# Mutating a nanobody against the RRM domain of yeast NAM8

A tryptophan on a β-strand was the most distinctive residue of this site on the RNA recognition motif (RRM) domain of Saccharomyces cerevisiae NAM8. All structures and binding effects below came from computation, and none was measured in an experiment.

Target sequence: NQLYMGDLDPTWDKNTVRQIWASLGEANINVRMMWNNTLNNGSRSSMGPKNNQGYCFVDFPSSTHAANALLKNGMLIPNFPNKKLKLNWATS

Starting nanobody: EVQLVESGGGLVQPGRSLTLSCAASGFISRFSLVGWYRQAPGKQRELVAAIVGSDNIYADSVKGRFTISRDNAKNSIYLQMNSLRPEDTALYYCAAYSSSAARFYWGQGTQVTVSS

This is the structural model for those sequences.
């Protein structure tokens, strides 16, 4: 019941993705953002701004919800007129 | 590319059964989802039943009445529809989702009409 969501704006965070899905009728999801920061093995964290890797994973309430969400692949994202949803199953 | 061809639709009375078949032009085992979606007039296309990996999934409205199956040797997917209701009236599409191409492949649809 997990989808890959790609082609994200690098500045988007979990709340942005959640709001996108809510506008598409899917309010009960969990989002796992993939971040670019903190590649060193040190105890000190990076102080730079956080950018995502261009993708995230979205957990839907059921596999049925995920299968219906796949129908939206390629759809224009509301309020982001130059962005289309890029979706795939999260399984390898 | 894969081509999907549906058959088995028709006009039936409520409470009756139909079996839909979908023949694929290639190996269906390579798709991450194979199954059936439907679209009633004025409504959005919705999942009916699908095989995802080793799991069969069903829309809540059809659980207990519809059964999906596949025959990998024949590259075919089947939908047994029992206890049909007027609200099951729709154009039924065979579907396959390719994770490598990140897209759906669709048949042309087969009409199921349930009416007294």
């Amino acid at each position: 019941n997990q989808l890959y969501m790609g082609d994200l704006d690098p500045t988007w965070d979990k709340n942005t993705v959640r709001q996108i899905w809510a506008s598409l009728g899917e309010a009960n999801i969990n989002v796992r953002m993939m971040w670019n920061n903190t590649l060193n093995n040190g105890s000190r964290s990076s102080m730079g701004p956080k950018n995502n890797q261009g993708y995230c994973f979205v957990d839907f309430p059921s596999s049925t919800h995920a299968a219906n969400a796949l129908l939206k692949n390629g759809m224009l994202i509301p309020n982001f007129p130059n962005k289309k949803l890029k979706l795939n199953w999260a399984t390898s | 590319e894969v081509q999907l061809v549906e058959s088995g639709g028709g006009l039936v009375q409520p409470g009756r059964s139909l079996t839909l078949s979908c023949a694929a032009s290639g190996f269906i085992s390579r798709f991450s989802l194979v199954g059936w979606y439907r679209q009633a007039p004025g409504k959005q296309r919705e999942l009916v039943a699908a095989i995802v990996g080793s799991d069969n999934i069903y829309a809540d409205s059809v659980k207990g009445r519809f059964t999906i199956s596949r025959d990998n040797a024949k590259n075919s997917i089947y939908l047994q529809m029992n206890s049909l209701r007027p609200e099951d009236t729709a154009l039924y599409y065979c579907a396959a989702y390719s994770s490598s191409a990140a897209r759906f492949y669709w048949g042309q649809g087969t009409q199921v009409t349930v009416s007294s």

Numbering is sequential along each chain, with no antibody scheme applied. At the start, the target's tryptophan, Trp89, met binder residues Ser32 and Leu33 in CDR1 and Val52 in CDR2. A neighboring target helix presented Ser63, Thr64, Ala67, Asn68, Leu70 and Leu71 to the binder's CDR2, framework and CDR3. Each variant was compared with its parent, the best design up to that point.

## Glutamine in place of Tyr97

This CDR3 mutation was predicted to be harmful and was dropped. Tyrosine had rested against target Leu70 and hydrogen-bonded to the Leu87 backbone. Glutamine kept both contacts, packed against target Asn88 and bonded to the Trp89 backbone. Nearby contacts shifted both ways, with binder Ser99 losing a hydrogen bond to target Asn88 and binder Phe104 leaving target Leu71. The new contacts apparently could not make up for an aromatic ring.

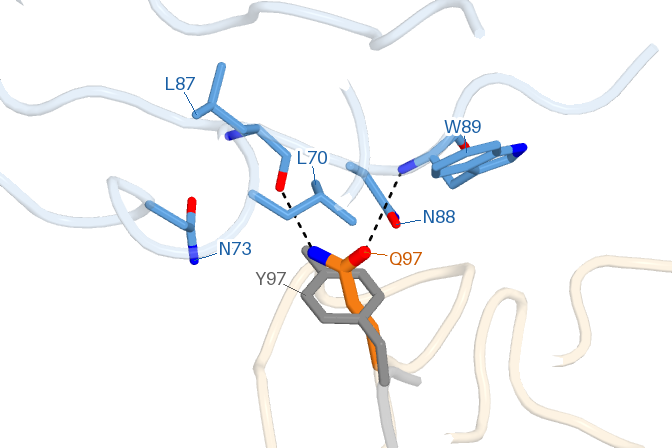
Glutamine (orange) in place of binder Tyr97 (gray), with target Leu70, Asn73, Leu87, Asn88 and Trp89 in blue. Only one of the repeated predictions is pictured each time, with dashes for its possible hydrogen bonds; the text goes by what most predictions agree on, which may be fewer bonds.

## Glutamate in place of Asp55

Predicted affinity held level with this CDR2 mutation, so the parent stayed. Aspartate had made no lasting contact, and the longer glutamate only grazed target Ser63.

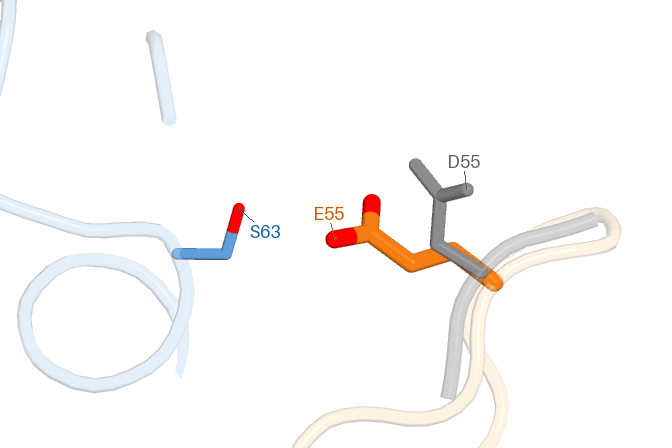
Glutamate in place of binder Asp55, near target Ser63.

## Glutamate in place of Asp55 and lysine in place of Arg103

The pair was predicted to be harmless, but was not kept. Glutamate again brushed target Ser63, while lysine in CDR3 gave up arginine's faint contact with target Asn73. Both mutations preserved charge at the rim of the interface, which probably limited their effect.

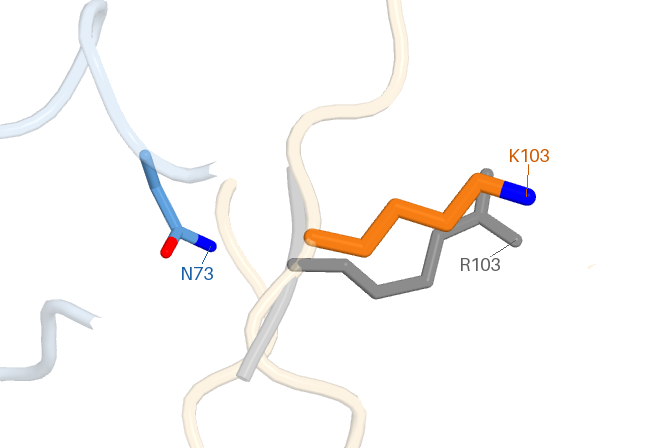
Lysine in place of binder Arg103, near target Asn73.

## Leucine in place of Val52

The leucine variant came out ahead in the prediction and became the parent. Both side chains lay against target Trp89, but leucine reaches farther from CDR2 and may have fitted the indole ring more closely. Binder Tyr97 also gained a hydrogen bond to target Asn88. The improvement came even though binder Ser32 and Leu33 eased away from Trp89, and binder Leu47 from target Ala67.

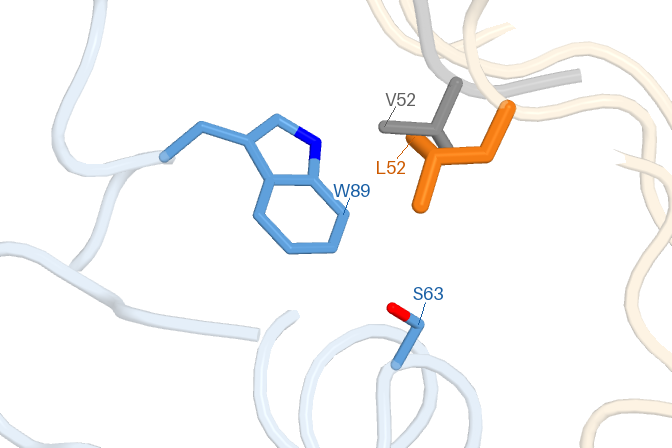
Leucine in place of binder Val52, with target Ser63 and Trp89.

## Methionine in place of Leu33 and phenylalanine in place of Tyr97

Predicted affinity rose, and both mutations were carried forward. Leu33 had only skimmed target Ala67 and Trp89, whereas the flexible methionine settled against the tryptophan. Phenylalanine retained tyrosine's packing with target Leu70, Asn88 and Trp89. Lacking a hydroxyl, it lost the hydrogen bond to Asn88, although binder Ser99 gained one there. This comparison alone could not divide the credit between the mutations.

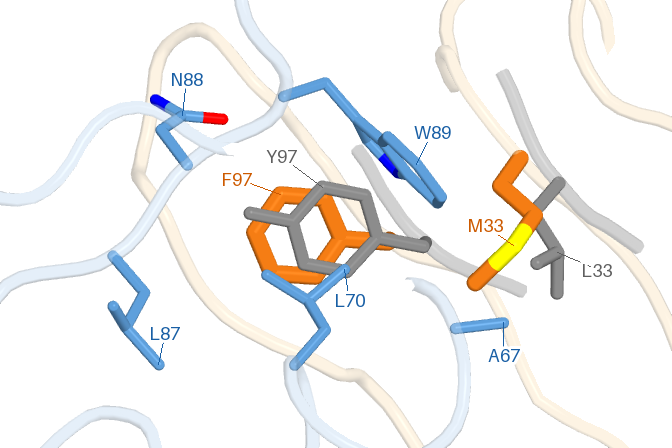
Methionine in place of binder Leu33 and phenylalanine in place of Tyr97, with target Ala67, Leu70, Leu87, Asn88 and Trp89.

## Asparagine in place of Ile57

With asparagine at this CDR2 position, the nanobody was predicted to bind far worse, and the parent stood. Isoleucine had leaned on target Ser63. The variant could not be placed reliably on the target, so its contacts were unknown, though the loss of a nonpolar side chain was a plausible cause.

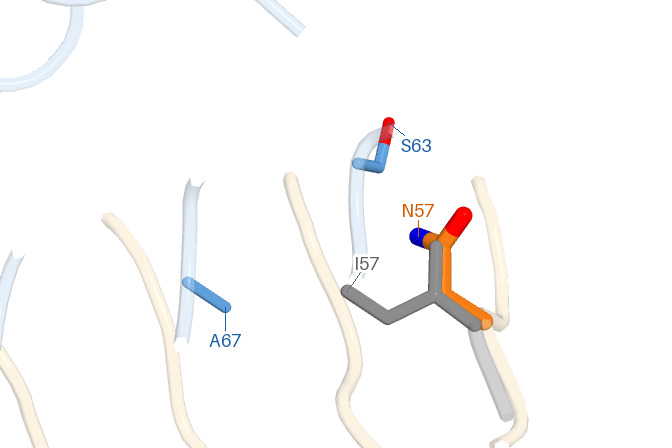
Asparagine in place of binder Ile57, with target Ser63 and Ala67.

## Glutamine in place of Ala59

This CDR2 variant came out even in the prediction and was set aside. Like alanine, glutamine hardly reached target Thr64, so its extra length and amide group seemed to go unused.

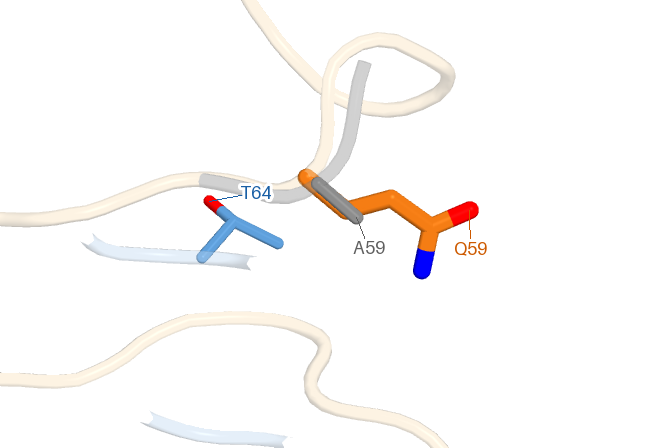
Glutamine in place of binder Ala59, near target Thr64.

## Arginine in place of Ser32

Arginine in CDR1 was predicted to be helpful and joined the parent. Serine had been making only glancing contact with target Trp89, while arginine packed against it. A long side chain ending in a flat, positive group suits an electron-rich indole, so a cation–π interaction may have contributed.

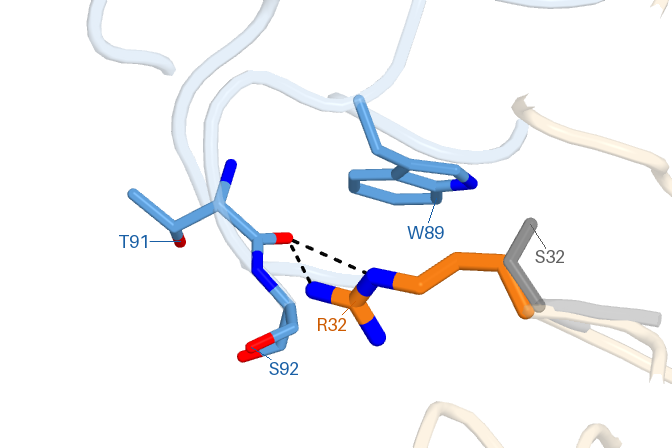
Arginine in place of binder Ser32, with target Trp89, Thr91 and Ser92.

## Aspartate in place of Arg32

Predicted affinity fell with aspartate, so arginine remained. The packing against target Trp89 disappeared, and no stable contact replaced it. A short, negative side chain probably lacked both the reach and the chemistry for that ring.

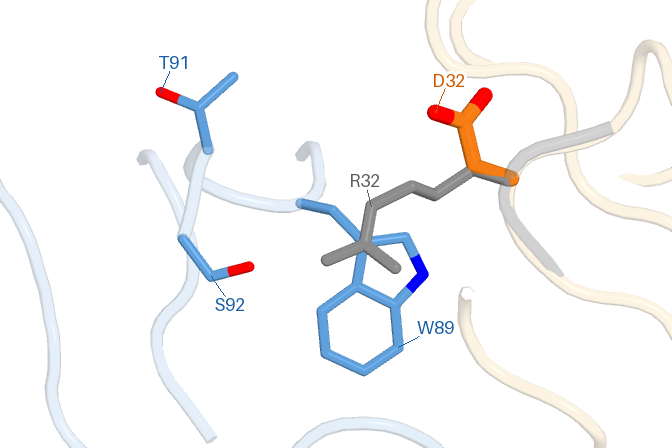
Aspartate in place of binder Arg32, with target Trp89, Thr91 and Ser92.

## Tryptophan in place of Leu52 and isoleucine in place of Phe97

This variant came out far behind in the prediction and was discarded. Where leucine had met target Trp89, tryptophan also spread over Ser63, Ala66 and Ala67. Isoleucine kept Trp89 but lost phenylalanine's contacts with target Leu70 and Asn88. Binder Ser99 lost its hydrogen bonds to Asn88, the CDR3 backbone bonded to Trp89 instead, and binder Met33 moved from Trp89 to target Ala67. Crowding at one position, a missing ring at the other, or both could have caused this rearrangement.

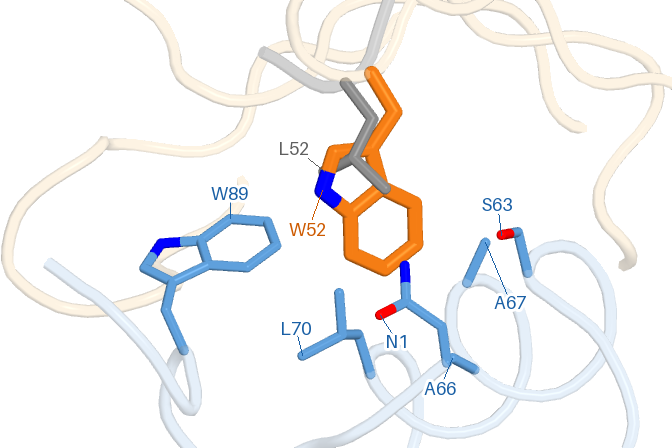
Tryptophan in place of binder Leu52, with target Ser63, Ala66, Ala67, Leu70 and Trp89.

## Tyrosine in place of Phe97

Restoring tyrosine was predicted to be harmless, and with nothing gained, phenylalanine stayed. Either ring packed against target Leu70, Asn88 and Trp89. Tyrosine recovered its hydrogen bond to Asn88 as binder Ser99 lost one, apparently an even trade. This suggested that Met33 had supplied most of the earlier paired improvement.

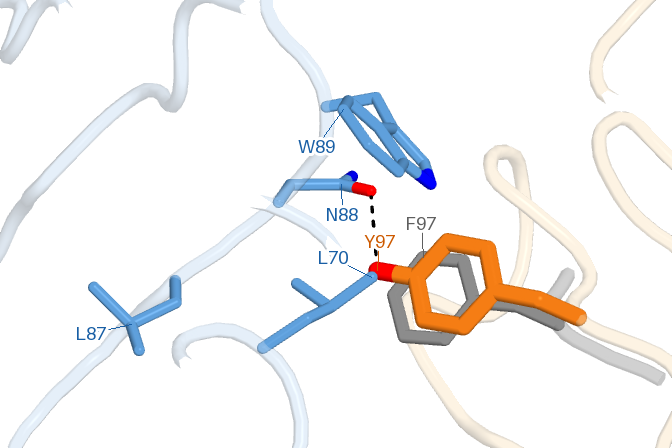
Tyrosine in place of binder Phe97, with target Leu70, Leu87, Asn88 and Trp89.

## Phenylalanine in place of Leu52

The phenylalanine variant was predicted to bind worse, and leucine was retained. Both side chains sat against target Trp89, so the contacts did not explain the difference. Since leucine had also beaten valine, the position may have preferred an intermediate size.

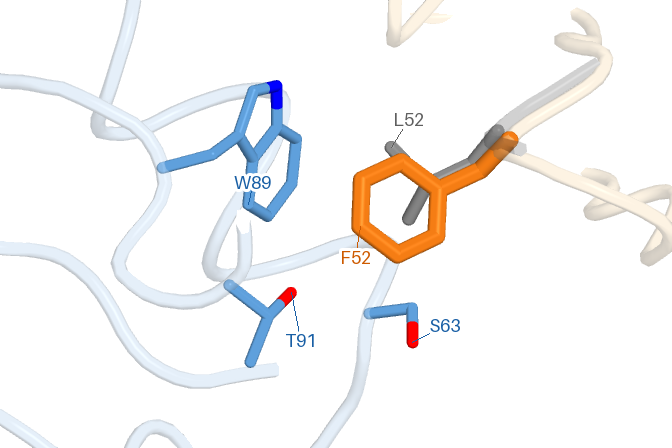
Phenylalanine in place of binder Leu52, with target Ser63, Trp89 and Thr91.

## Tyrosine in place of Arg32 and tryptophan in place of Met33

Predicted affinity fell sharply, and neither mutation was kept. Tyrosine lost arginine's hold on target Trp89, while tryptophan maintained methionine's contact there and added target Ala67. Farther away, the backbone of binder Tyr58 lost its hydrogen bond to target Thr64. Adjacent bulky rings may have shifted the binder, but neither mutation was tested alone.

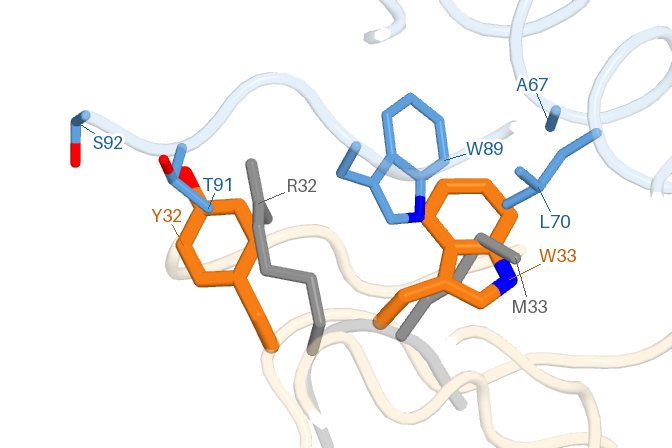
Tyrosine in place of binder Arg32 and tryptophan in place of Met33, with target Ala67, Leu70, Trp89, Thr91 and Ser92.

## Tryptophan in place of Tyr58

The prediction barely moved for this CDR2 mutation, leaving the parent unchanged. Both residues hydrogen-bonded to target Thr64 through their backbone, which likely explained why swapping the ring mattered so little.

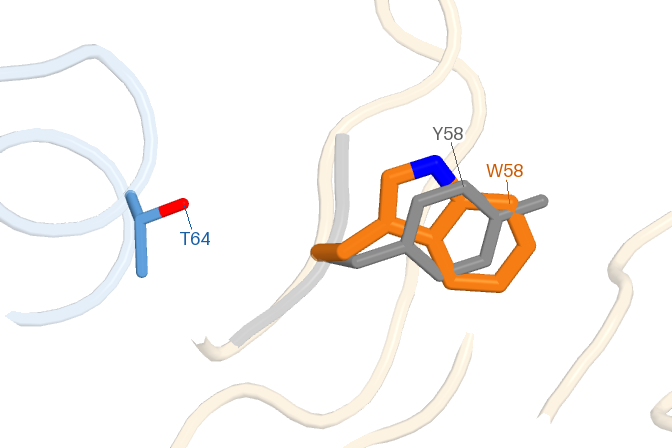
Tryptophan in place of binder Tyr58, near target Thr64.

## Serine in place of Ala59

Serine was predicted to bind about as well as alanine and was not adopted. Contact with target Thr64 remained marginal, as it had with glutamine, pointing to a tolerant edge position.

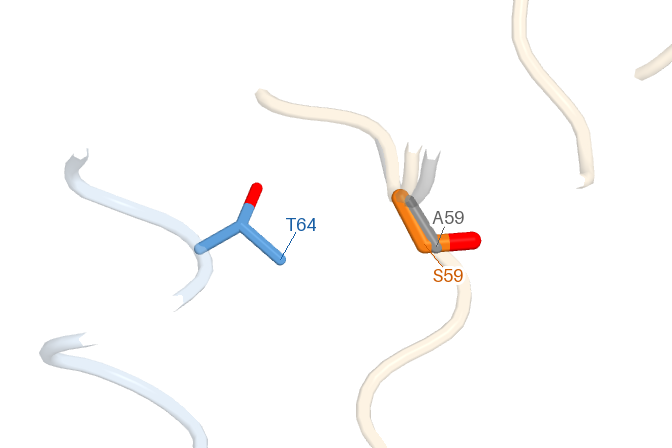
Serine in place of binder Ala59, near target Thr64.

## Leucine in place of Phe104

This CDR3 variant came out behind in the prediction and was dropped. Leucine still met target Leu70 and Leu71, and binder Tyr37 and Arg45 even gained packing against the helix. The contacts therefore offered no clear explanation, although a broad ring may have covered the target's leucines more fully.

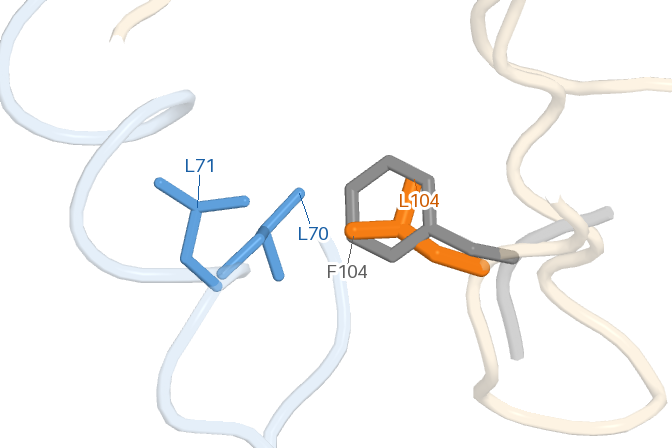
Leucine in place of binder Phe104, with target Leu70 and Leu71.

## Methionine in place of Ile57

Methionine left predicted affinity essentially unchanged, so isoleucine stayed. It preserved the packing against target Ser63 and extended it to Thr64. Set beside the asparagine result, this suggested that nonpolar character mattered more here than exact shape.

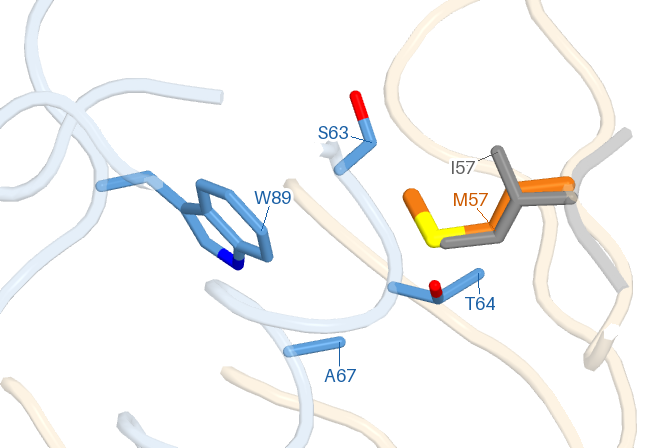
Methionine in place of binder Ile57, with target Ser63, Thr64, Ala67 and Trp89.

## Methionine in place of Arg32 and asparagine in place of Ile57

The combination was predicted to be very harmful and was rejected. Methionine lay against target Trp89 as arginine had, but asparagine traded isoleucine's packing for a faint touch on target Ser63 and Thr64. Asparagine alone had already caused a large predicted loss and could account for this one, leaving methionine's effect unresolved.

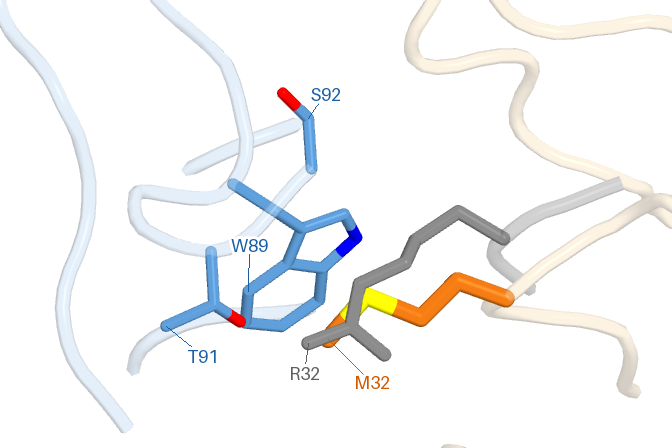
Methionine in place of binder Arg32, with target Trp89, Thr91 and Ser92.

## The final design and what the target favored

The best design carried arginine in place of Ser32, methionine in place of Leu33, leucine in place of Val52 and phenylalanine in place of Tyr97. It was predicted to bind far better than the starting nanobody, with a confidently modelled interface.

Final sequence: EVQLVESGGGLVQPGRSLTLSCAASGFISRFRMVGWYRQAPGKQRELVAAILGSDNIYADSVKGRFTISRDNAKNSIYLQMNSLRPEDTALYYCAAFSSSAARFYWGQGTQVTVSS

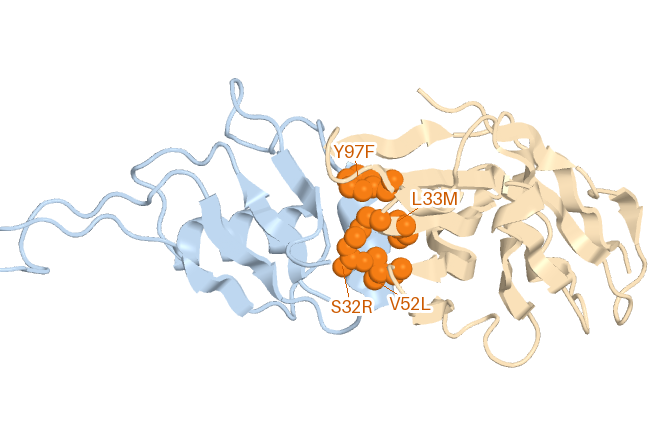
The final complex, with the target in pale blue, the binder in pale orange and the mutated side chains as orange spheres.

The predictions favored surrounding target Trp89 with flexible, nonaromatic binder side chains: a long arginine at 32, methionine at 33 and a medium-sized leucine at 52. In CDR3 they favored aromatic rings, with phenylalanine or tyrosine at 97 bridging the target's helix and strand, and phenylalanine at 104 covering target Leu70 and Leu71. Binder position 57 did best with a nonpolar side chain against target Ser63.

The binder's framework residues Tyr37, Leu47 and Trp106 lined the helix, while its Ser99 and Ala102 hydrogen-bonded to target Asn88 and Asn73, respectively, though none of these was mutated. Binder positions 55, 58, 59 and 103 tolerated the mutations tried, without benefit.

The predictions argued against aspartate at 32, aromatic bulk at 52, asparagine at 57, paired large rings at 32 and 33, and removing the ring at 97 or 104. Several variants gained contacts yet lost predicted affinity, so the fit of each side chain appeared to matter more than how much of the target it touched.